We began with a minibinder of 74 residues, two helices lying along a largely helical target, an ESAT-6-like protein from Lawsonella.

Here is the target: MVALNTQTDTMATAANHVVDIAQHVQQEMNGLQMRLGSLDAAWQGSAKMAFDQLMVRWQDAGRHLNESLNSIAETIRANSVAYQASQDDHLAQLNTLNI

And here is the starting design: MSEEAYERIEEEFREVRDRAEGYFEDLFEILEIFGESSGATEVYDELRERAHDLFEERFLPLEKEFLEELAKLL

Predicted structure:
């Protein structure tokens, strides 16, 4: 019984770690945009226009990455519920045999 | 923009890519543990493929694309 619950707990912990990874990746991408944006001398005229357009794409990519990583975490969580139900059925079957 | 500014921008992108790569390596390790712990081979294979495509096809090209566009302004 304990080992089966430990596997389900490990899967839920893994999902939480994936959410944390998503947050860190987003923070790194946001930090890049802030640090590059502080280079005022680099971003003049056409360079400024190019930077602004590239940063819109950077932000969109960051949003997609964050959503995709959170979706992976949600899949892990959904699978842990199904896994727990399957293990409960096996335990019930084994208990029946013991009678 | 100057070559000196471009080189600094290139370094900033490289540092973020290297740190993000570290986080993705952690993700791959988590998905490996998940597959071994759960026995859900098909779900595990799908999640690893999604994570791999996300890193290799959505994230890694961003630095190259951005630096190529900025290089046109040198």

Every structure and every effect I describe was computed, with none measured.

From the binder's first helix, Phe13 nestled among the target's Leu32, Leu36 and Trp58, while Glu12 and Arg19 formed salt bridges to the target's Arg35 and Glu28. From its second helix, Leu47, Leu54, Phe59 and Phe66 covered a long, mostly hydrophobic strip. Each mutant was built on, and compared with, the best design so far, which I call the template.

## Leu27His and Ile30Met

Leu27His with Ile30Met greatly weakened predicted binding. The original side chains had covered the target's Ala14, His17 and Val18. The mutant could not be placed reliably, so I can only suggest that polar histidine suited the surface around Val18 poorly.

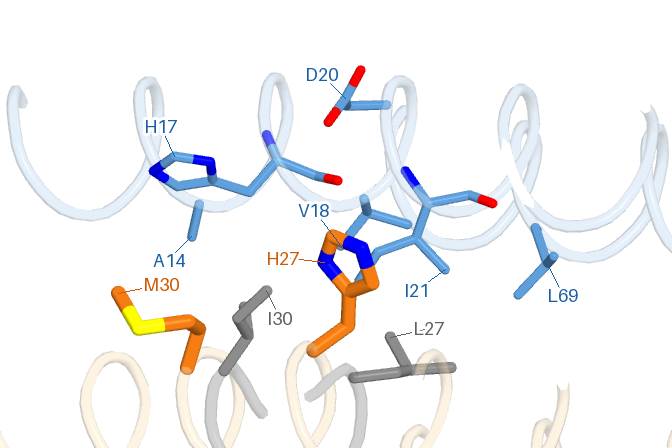
Leu27His and Ile30Met overlaid on the template's pose near target Ala14, His17 and Val18, with old side chains gray, new ones orange and target residues blue. The close-ups each come from a single predicted structure, whose polar contacts are dashed; the text goes by what most predictions agree on, which may be fewer bonds.

## Ser37Ala

Once Ser37Ala was introduced, the modelled interaction strengthened. Serine had only grazed the target's Gln7 and Tyr83. Alanine rested against target Thr10 and made a backbone hydrogen bond to Gln7, perhaps helped by its preference for helices. This became the template.

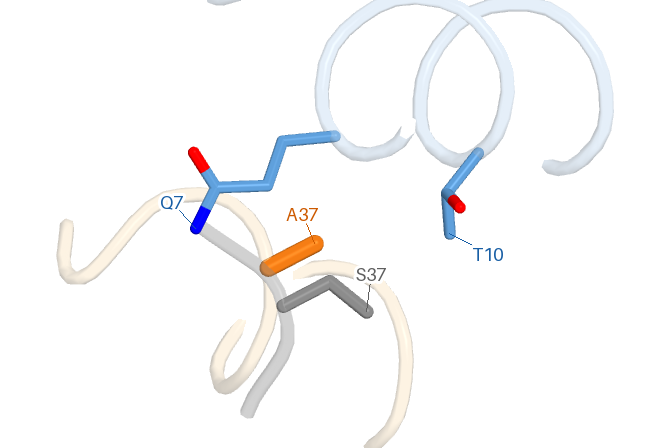
Ser37Ala beside target Gln7 and Thr10.

## Ala40Ile

Introducing Ala40Ile into the binder's connecting loop sharply decreased its predicted affinity. Both residues merely brushed the target's Asn79, so the contacts offered no explanation. A bulky, branched side chain may have strained the turn.

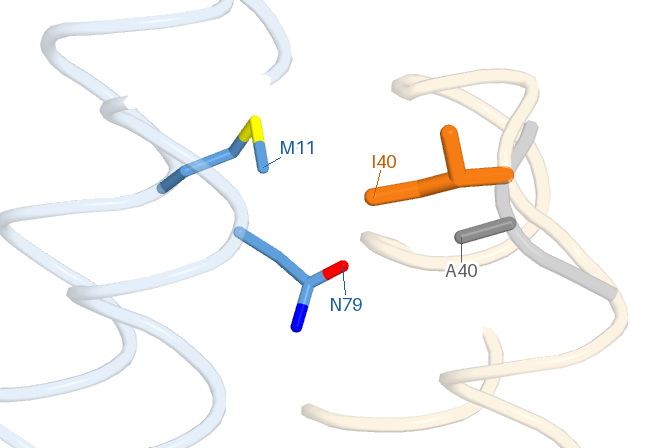
Ala40Ile near target Met11 and Asn79.

## Arg19Phe and Val43Thr

All told, the Arg19Phe and Val43Thr mutant was expected to bind far more weakly. Phenylalanine still lay against the target's Glu28 but could not keep the salt bridge. Threonine scarcely reached target Asn79, where valine had rested, and binder Phe34 shifted away from that residue too. Either replacement could have been responsible.

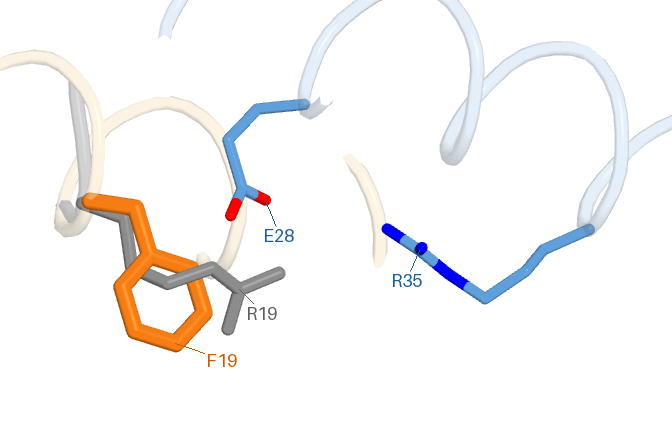
Arg19Phe with target Glu28 and Arg35.

## Arg50Leu and Leu62Phe

Consider Arg50Leu with Leu62Phe, which made computed binding much worse. On the second helix, position 50 traded a hydrogen bond to the target's Ser71 for contact with Ile72. Position 62 kept target Trp58 and Ala61 and added Arg57. The lost bond or the bulkier ring may have outweighed the extra hydrophobic contact.

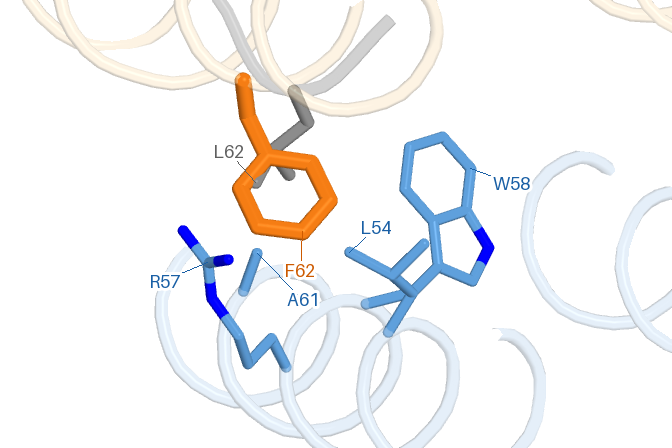
Leu62Phe among target Arg57, Trp58 and Ala61.

## Glu12Lys and Tyr23Leu

Relative to the template, Glu12Lys with Tyr23Leu seemed to strongly disfavor the modelled complex, and no dependable pose emerged. Lysine put a positive charge where glutamate had paired with the target's Arg35, and leucine removed a ring that had covered target His24 and Val25. Both were plausible costs.

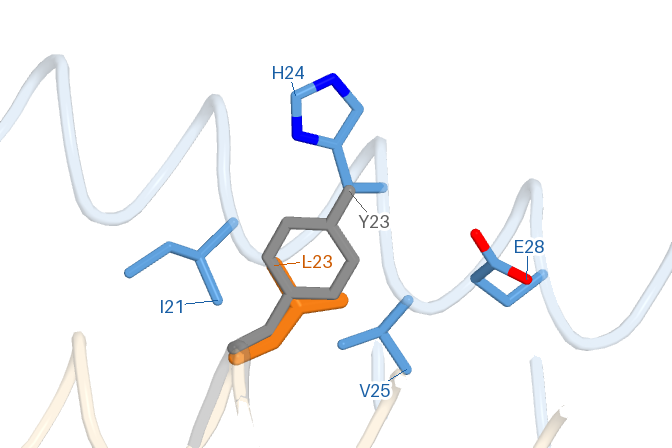
Tyr23Leu near target His24 and Val25.

## Leu27Val and Arg58His

Leu27Val with Arg58His left predicted binding essentially unchanged. Position 27 moved from the target's Val18 to Ile21, while histidine stayed against target His64 without arginine's hydrogen bond. That bond looked dispensable, although opposing effects could have cancelled. The template stayed as it was.

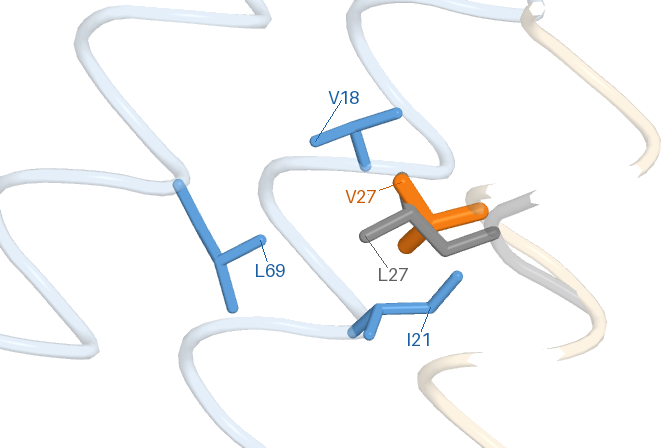
Leu27Val with target Val18, Ile21 and Leu69.

## Glu65Lys and Glu69Phe

Once Glu65Lys and Glu69Phe were introduced, the computed interaction weakened greatly. Late in the second helix, Glu65 had formed a salt bridge to the target's Arg57; lysine found no lasting partner. Phenylalanine kept target Leu54 and added Ala50. I suspect the charge reversal, though it was never tried alone.

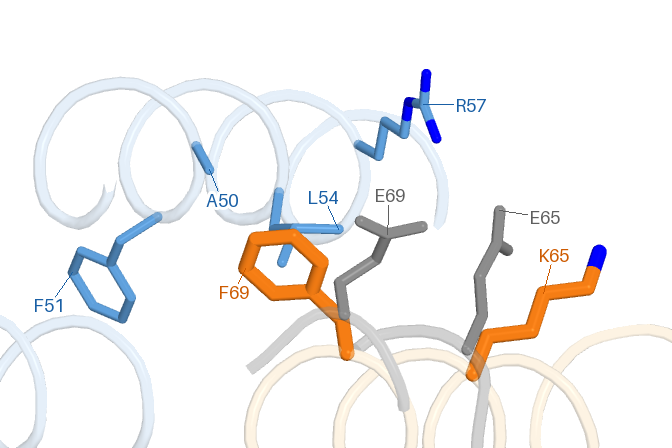
Glu65Lys and Glu69Phe near target Ala50, Leu54 and Arg57.

## Glu12Leu and Val43Thr

Introducing Glu12Leu and Val43Thr decreased the expected affinity. Leucine stayed against the target's Arg35 and Leu36, and binder Glu15 took over the salt bridge. Threonine hydrogen-bonded to target Asn79, but binder Phe34 lost contact there, as in the earlier Val43Thr mutant. That recurrence hinted that threonine disturbed the local packing.

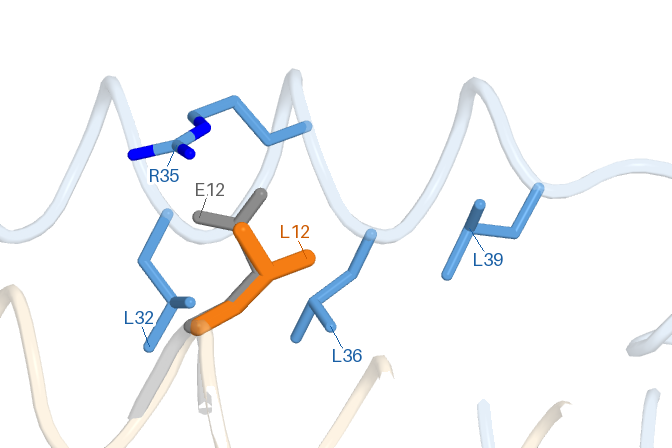
Glu12Leu beside target Arg35 and Leu36.

## Phe13Tyr and Asp18Glu

Taken together, Phe13Tyr and Asp18Glu gave a mutant predicted to bind much more weakly. Position 18 had no persistent target contact in either form. Tyrosine kept the target's Leu32, Leu36 and Trp58, but its hydroxyl was probably costly to bury among them. Farther away, binder Phe34 lost target Met11, Ile76 and Asn79.

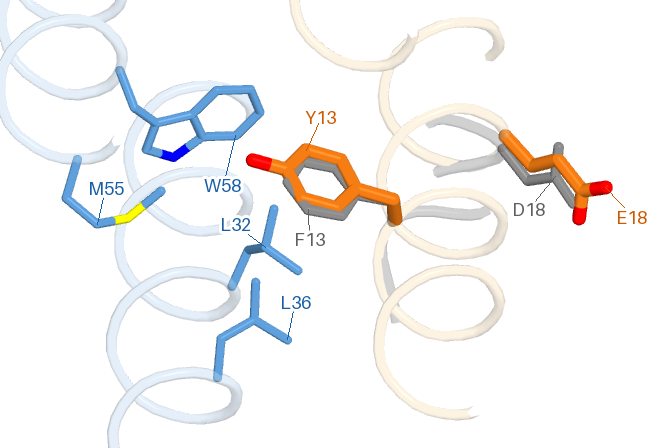
Phe13Tyr and Asp18Glu, with target Leu32, Leu36 and Trp58.

## Phe13Asp and Leu47Met

Now take Phe13Asp with Leu47Met, which severely worsened modelled binding. Aspartate hardly reached the target's Leu32 and lost Leu36 and Trp58. Methionine kept target Ile72 and Thr75 and added Ile76, apparently too little to offset a small, charged residue facing a hydrophobic pocket.

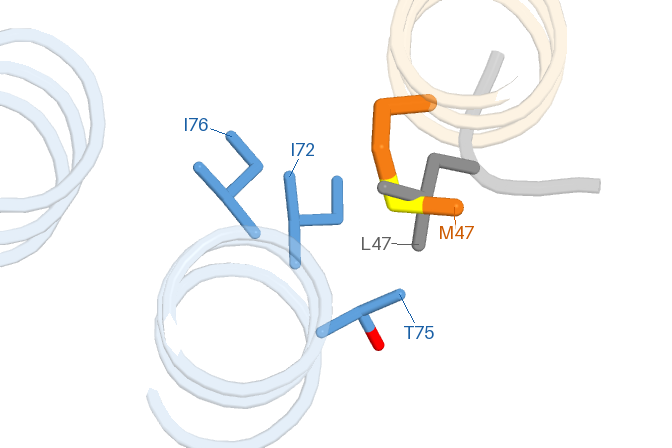
Leu47Met with target Ile72, Thr75 and Ile76.

## Ile30Ala and Phe59Tyr

Compared with the template, Ile30Ala with Phe59Tyr appeared to favor complex formation in the prediction. Alanine largely withdrew from the target's Ala14 and His17, while binder Asp26 and Leu27 gained target Ile21. Tyrosine kept target Met29 but left Leu65. The smaller residue may have let the first helix settle differently, but neither replacement earned the credit alone. Both were carried forward.

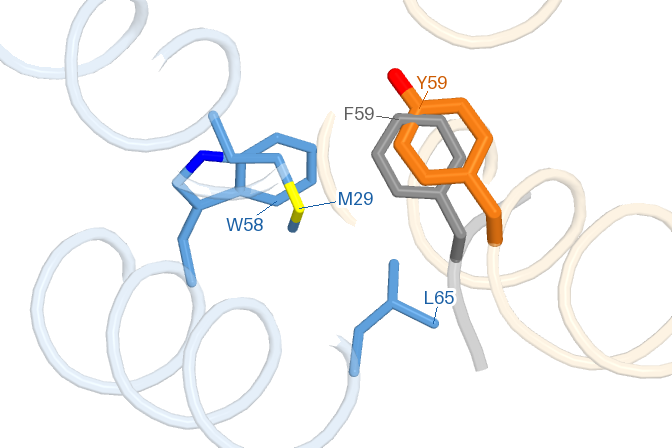
Phe59Tyr among target Met29, Trp58 and Leu65.

## Tyr59Ile

Tyr59Ile weakened predicted binding by a wide margin. Isoleucine met the target's Leu65 instead of Met29, and binder Asp26 lost target Ile21. Since both phenylalanine and tyrosine had reached Met29, this position probably needed the length and flat face of an aromatic side chain.

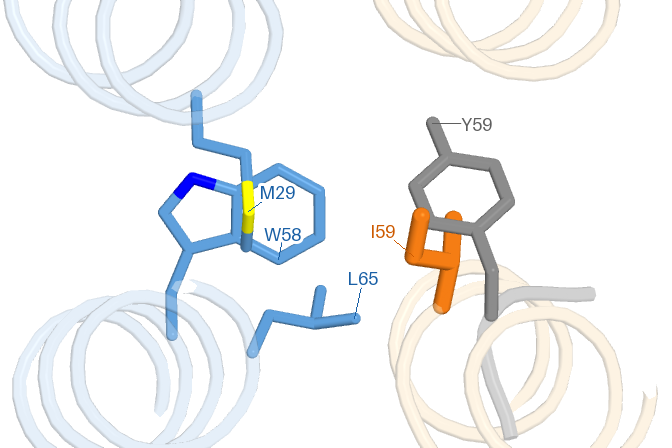
Tyr59Ile with target Met29, Trp58 and Leu65.

## Phe13Trp and Phe66Gly

With Phe13Trp and Phe66Gly in place, the computed interaction became far weaker, and the binder's position was uncertain. Both phenylalanines had leaned on the target's Trp58. Tryptophan may have been too large for its pocket, while glycine removed a side chain entirely and may have loosened the second helix.

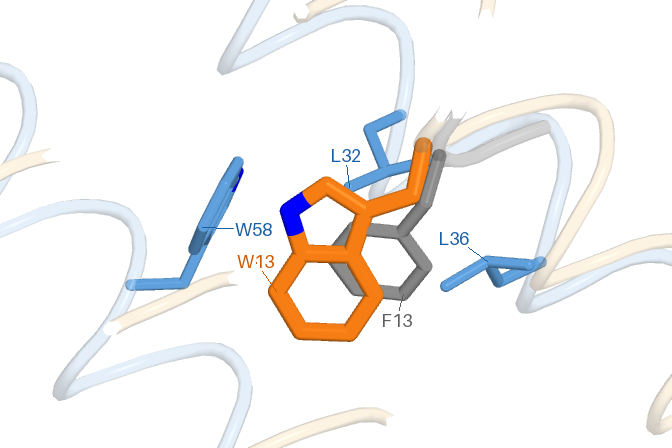
Phe13Trp overlaid on the template's pose, with target Leu32, Leu36 and Trp58.

## Glu63Leu and Phe66Glu

Introducing Glu63Leu and Phe66Glu lowered the predicted affinity. Leucine made fuller contact with the target's Trp58, and glutamate kept the ring's neighbors, forming a salt bridge to target Arg57. However, binder Phe13 lost Trp58. A new charge pair seemed a poor exchange for aromatic packing.

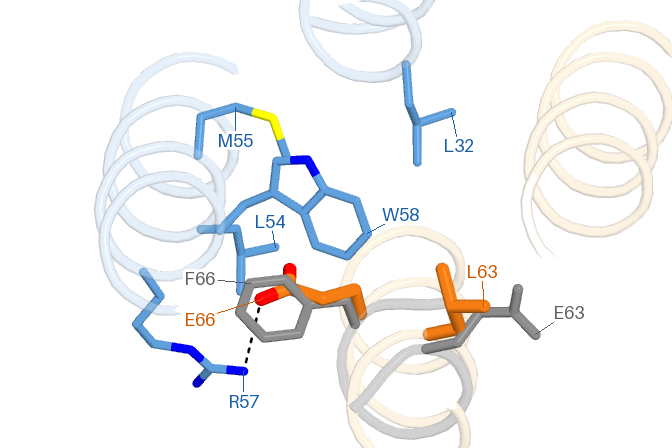
Glu63Leu and Phe66Glu near target Leu54, Arg57 and Trp58.

## Glu12Leu and Leu73Tyr

All told, the Glu12Leu and Leu73Tyr mutant was expected to bind more strongly. Leu12 again lay against the target's Arg35 and Leu36, with binder Glu15 supplying the salt bridge. Near the binder's end, tyrosine kept target Ala50 and exchanged Trp43 and Phe51 for Ser46 and Ala47, small residues that a broad ring could plausibly cover. Glu12Leu had fared worse alongside Val43Thr, so its own contribution remained unclear. Both replacements entered the template.

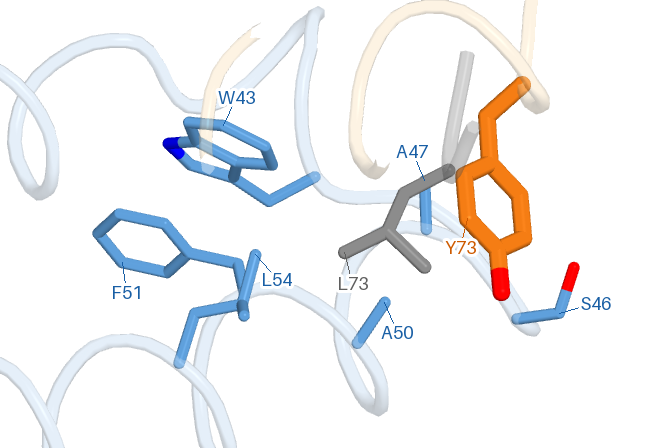
Leu73Tyr with target Trp43, Ser46, Ala47, Ala50 and Phe51.

## Arg8Lys and Phe66Val

Consider Arg8Lys with Phe66Val, which worsened computed binding. Lysine preserved arginine's contact with the target's Leu39. Valine only skimmed target Leu54, Met55 and Trp58, where phenylalanine had sat closely, making the missing ring the likelier cause.

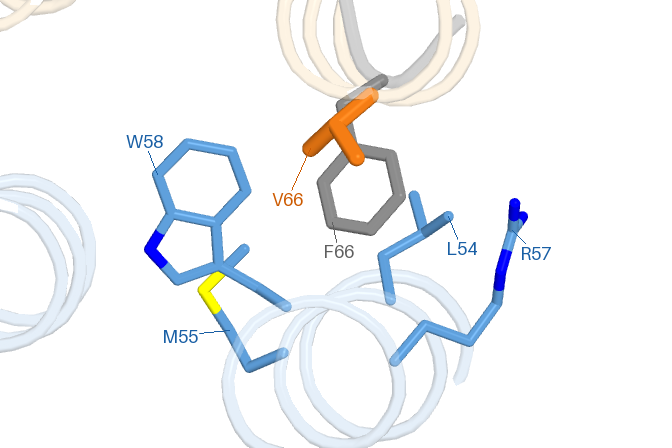
Phe66Val near target Leu54, Met55, Arg57 and Trp58.

## Glu65Tyr

Relative to the template, Glu65Tyr seemed to leave predicted complex formation about the same, and it was not kept. The salt bridge to the target's Arg57 gave way to a ring resting on that arginine and on target Leu54. Packing apparently compensated for the lost charge pair, something lysine had not offered.

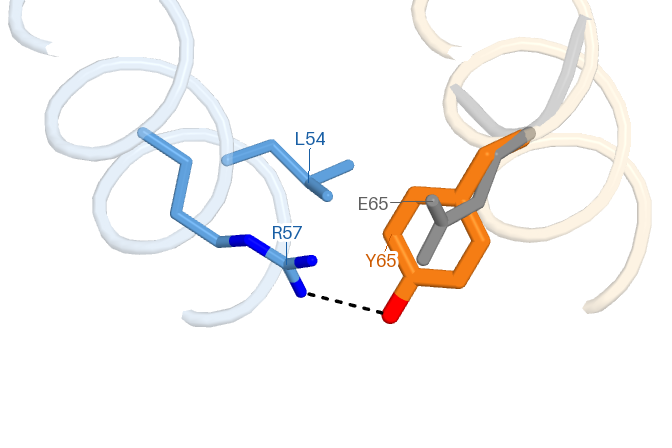
Glu65Tyr beside target Leu54 and Arg57.

## The best design and what the predictions favored

The best design carried Glu12Leu, Ile30Ala, Ser37Ala, Phe59Tyr and Leu73Tyr. Its interface was modelled with confidence, and its predicted binding was far better than the start's.

Here is its sequence: MSEEAYERIEELFREVRDRAEGYFEDLFEALEIFGEASGATEVYDELRERAHDLFEERYLPLEKEFLEELAKYL

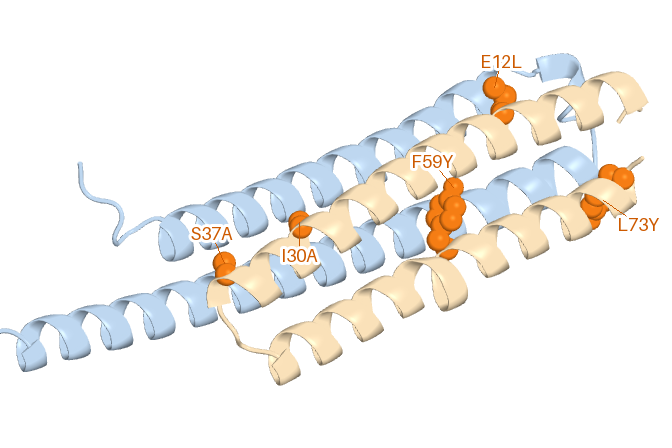
The whole final complex, with the target pale blue, the binder pale orange and side chains that differ from the start as orange spheres.

So what did this target want? The predictions favored aromatic side chains around its Trp58: phenylalanine at binder positions 13 and 66, and tyrosine or phenylalanine at 59. Every mutant that altered 13 or 66 fared worse, although each also carried another replacement. Along the remaining interface, the best design kept binder Tyr23, Leu27, Phe34, Val43, Leu47 and Leu54 as a largely hydrophobic face.

The predictions also favored alanine at binder positions 37 and 40, Ala30 together with Tyr59, and Leu12 together with Tyr73. The target's charges were met by binder Arg19 at Glu28, a glutamate at Arg35, and glutamate or tyrosine at Arg57.

They argued against bulk at loop position 40, shrinking the aromatic anchors and, more tentatively, polar groups at binder positions 13, 27 and 43 or lysines facing the target's arginines.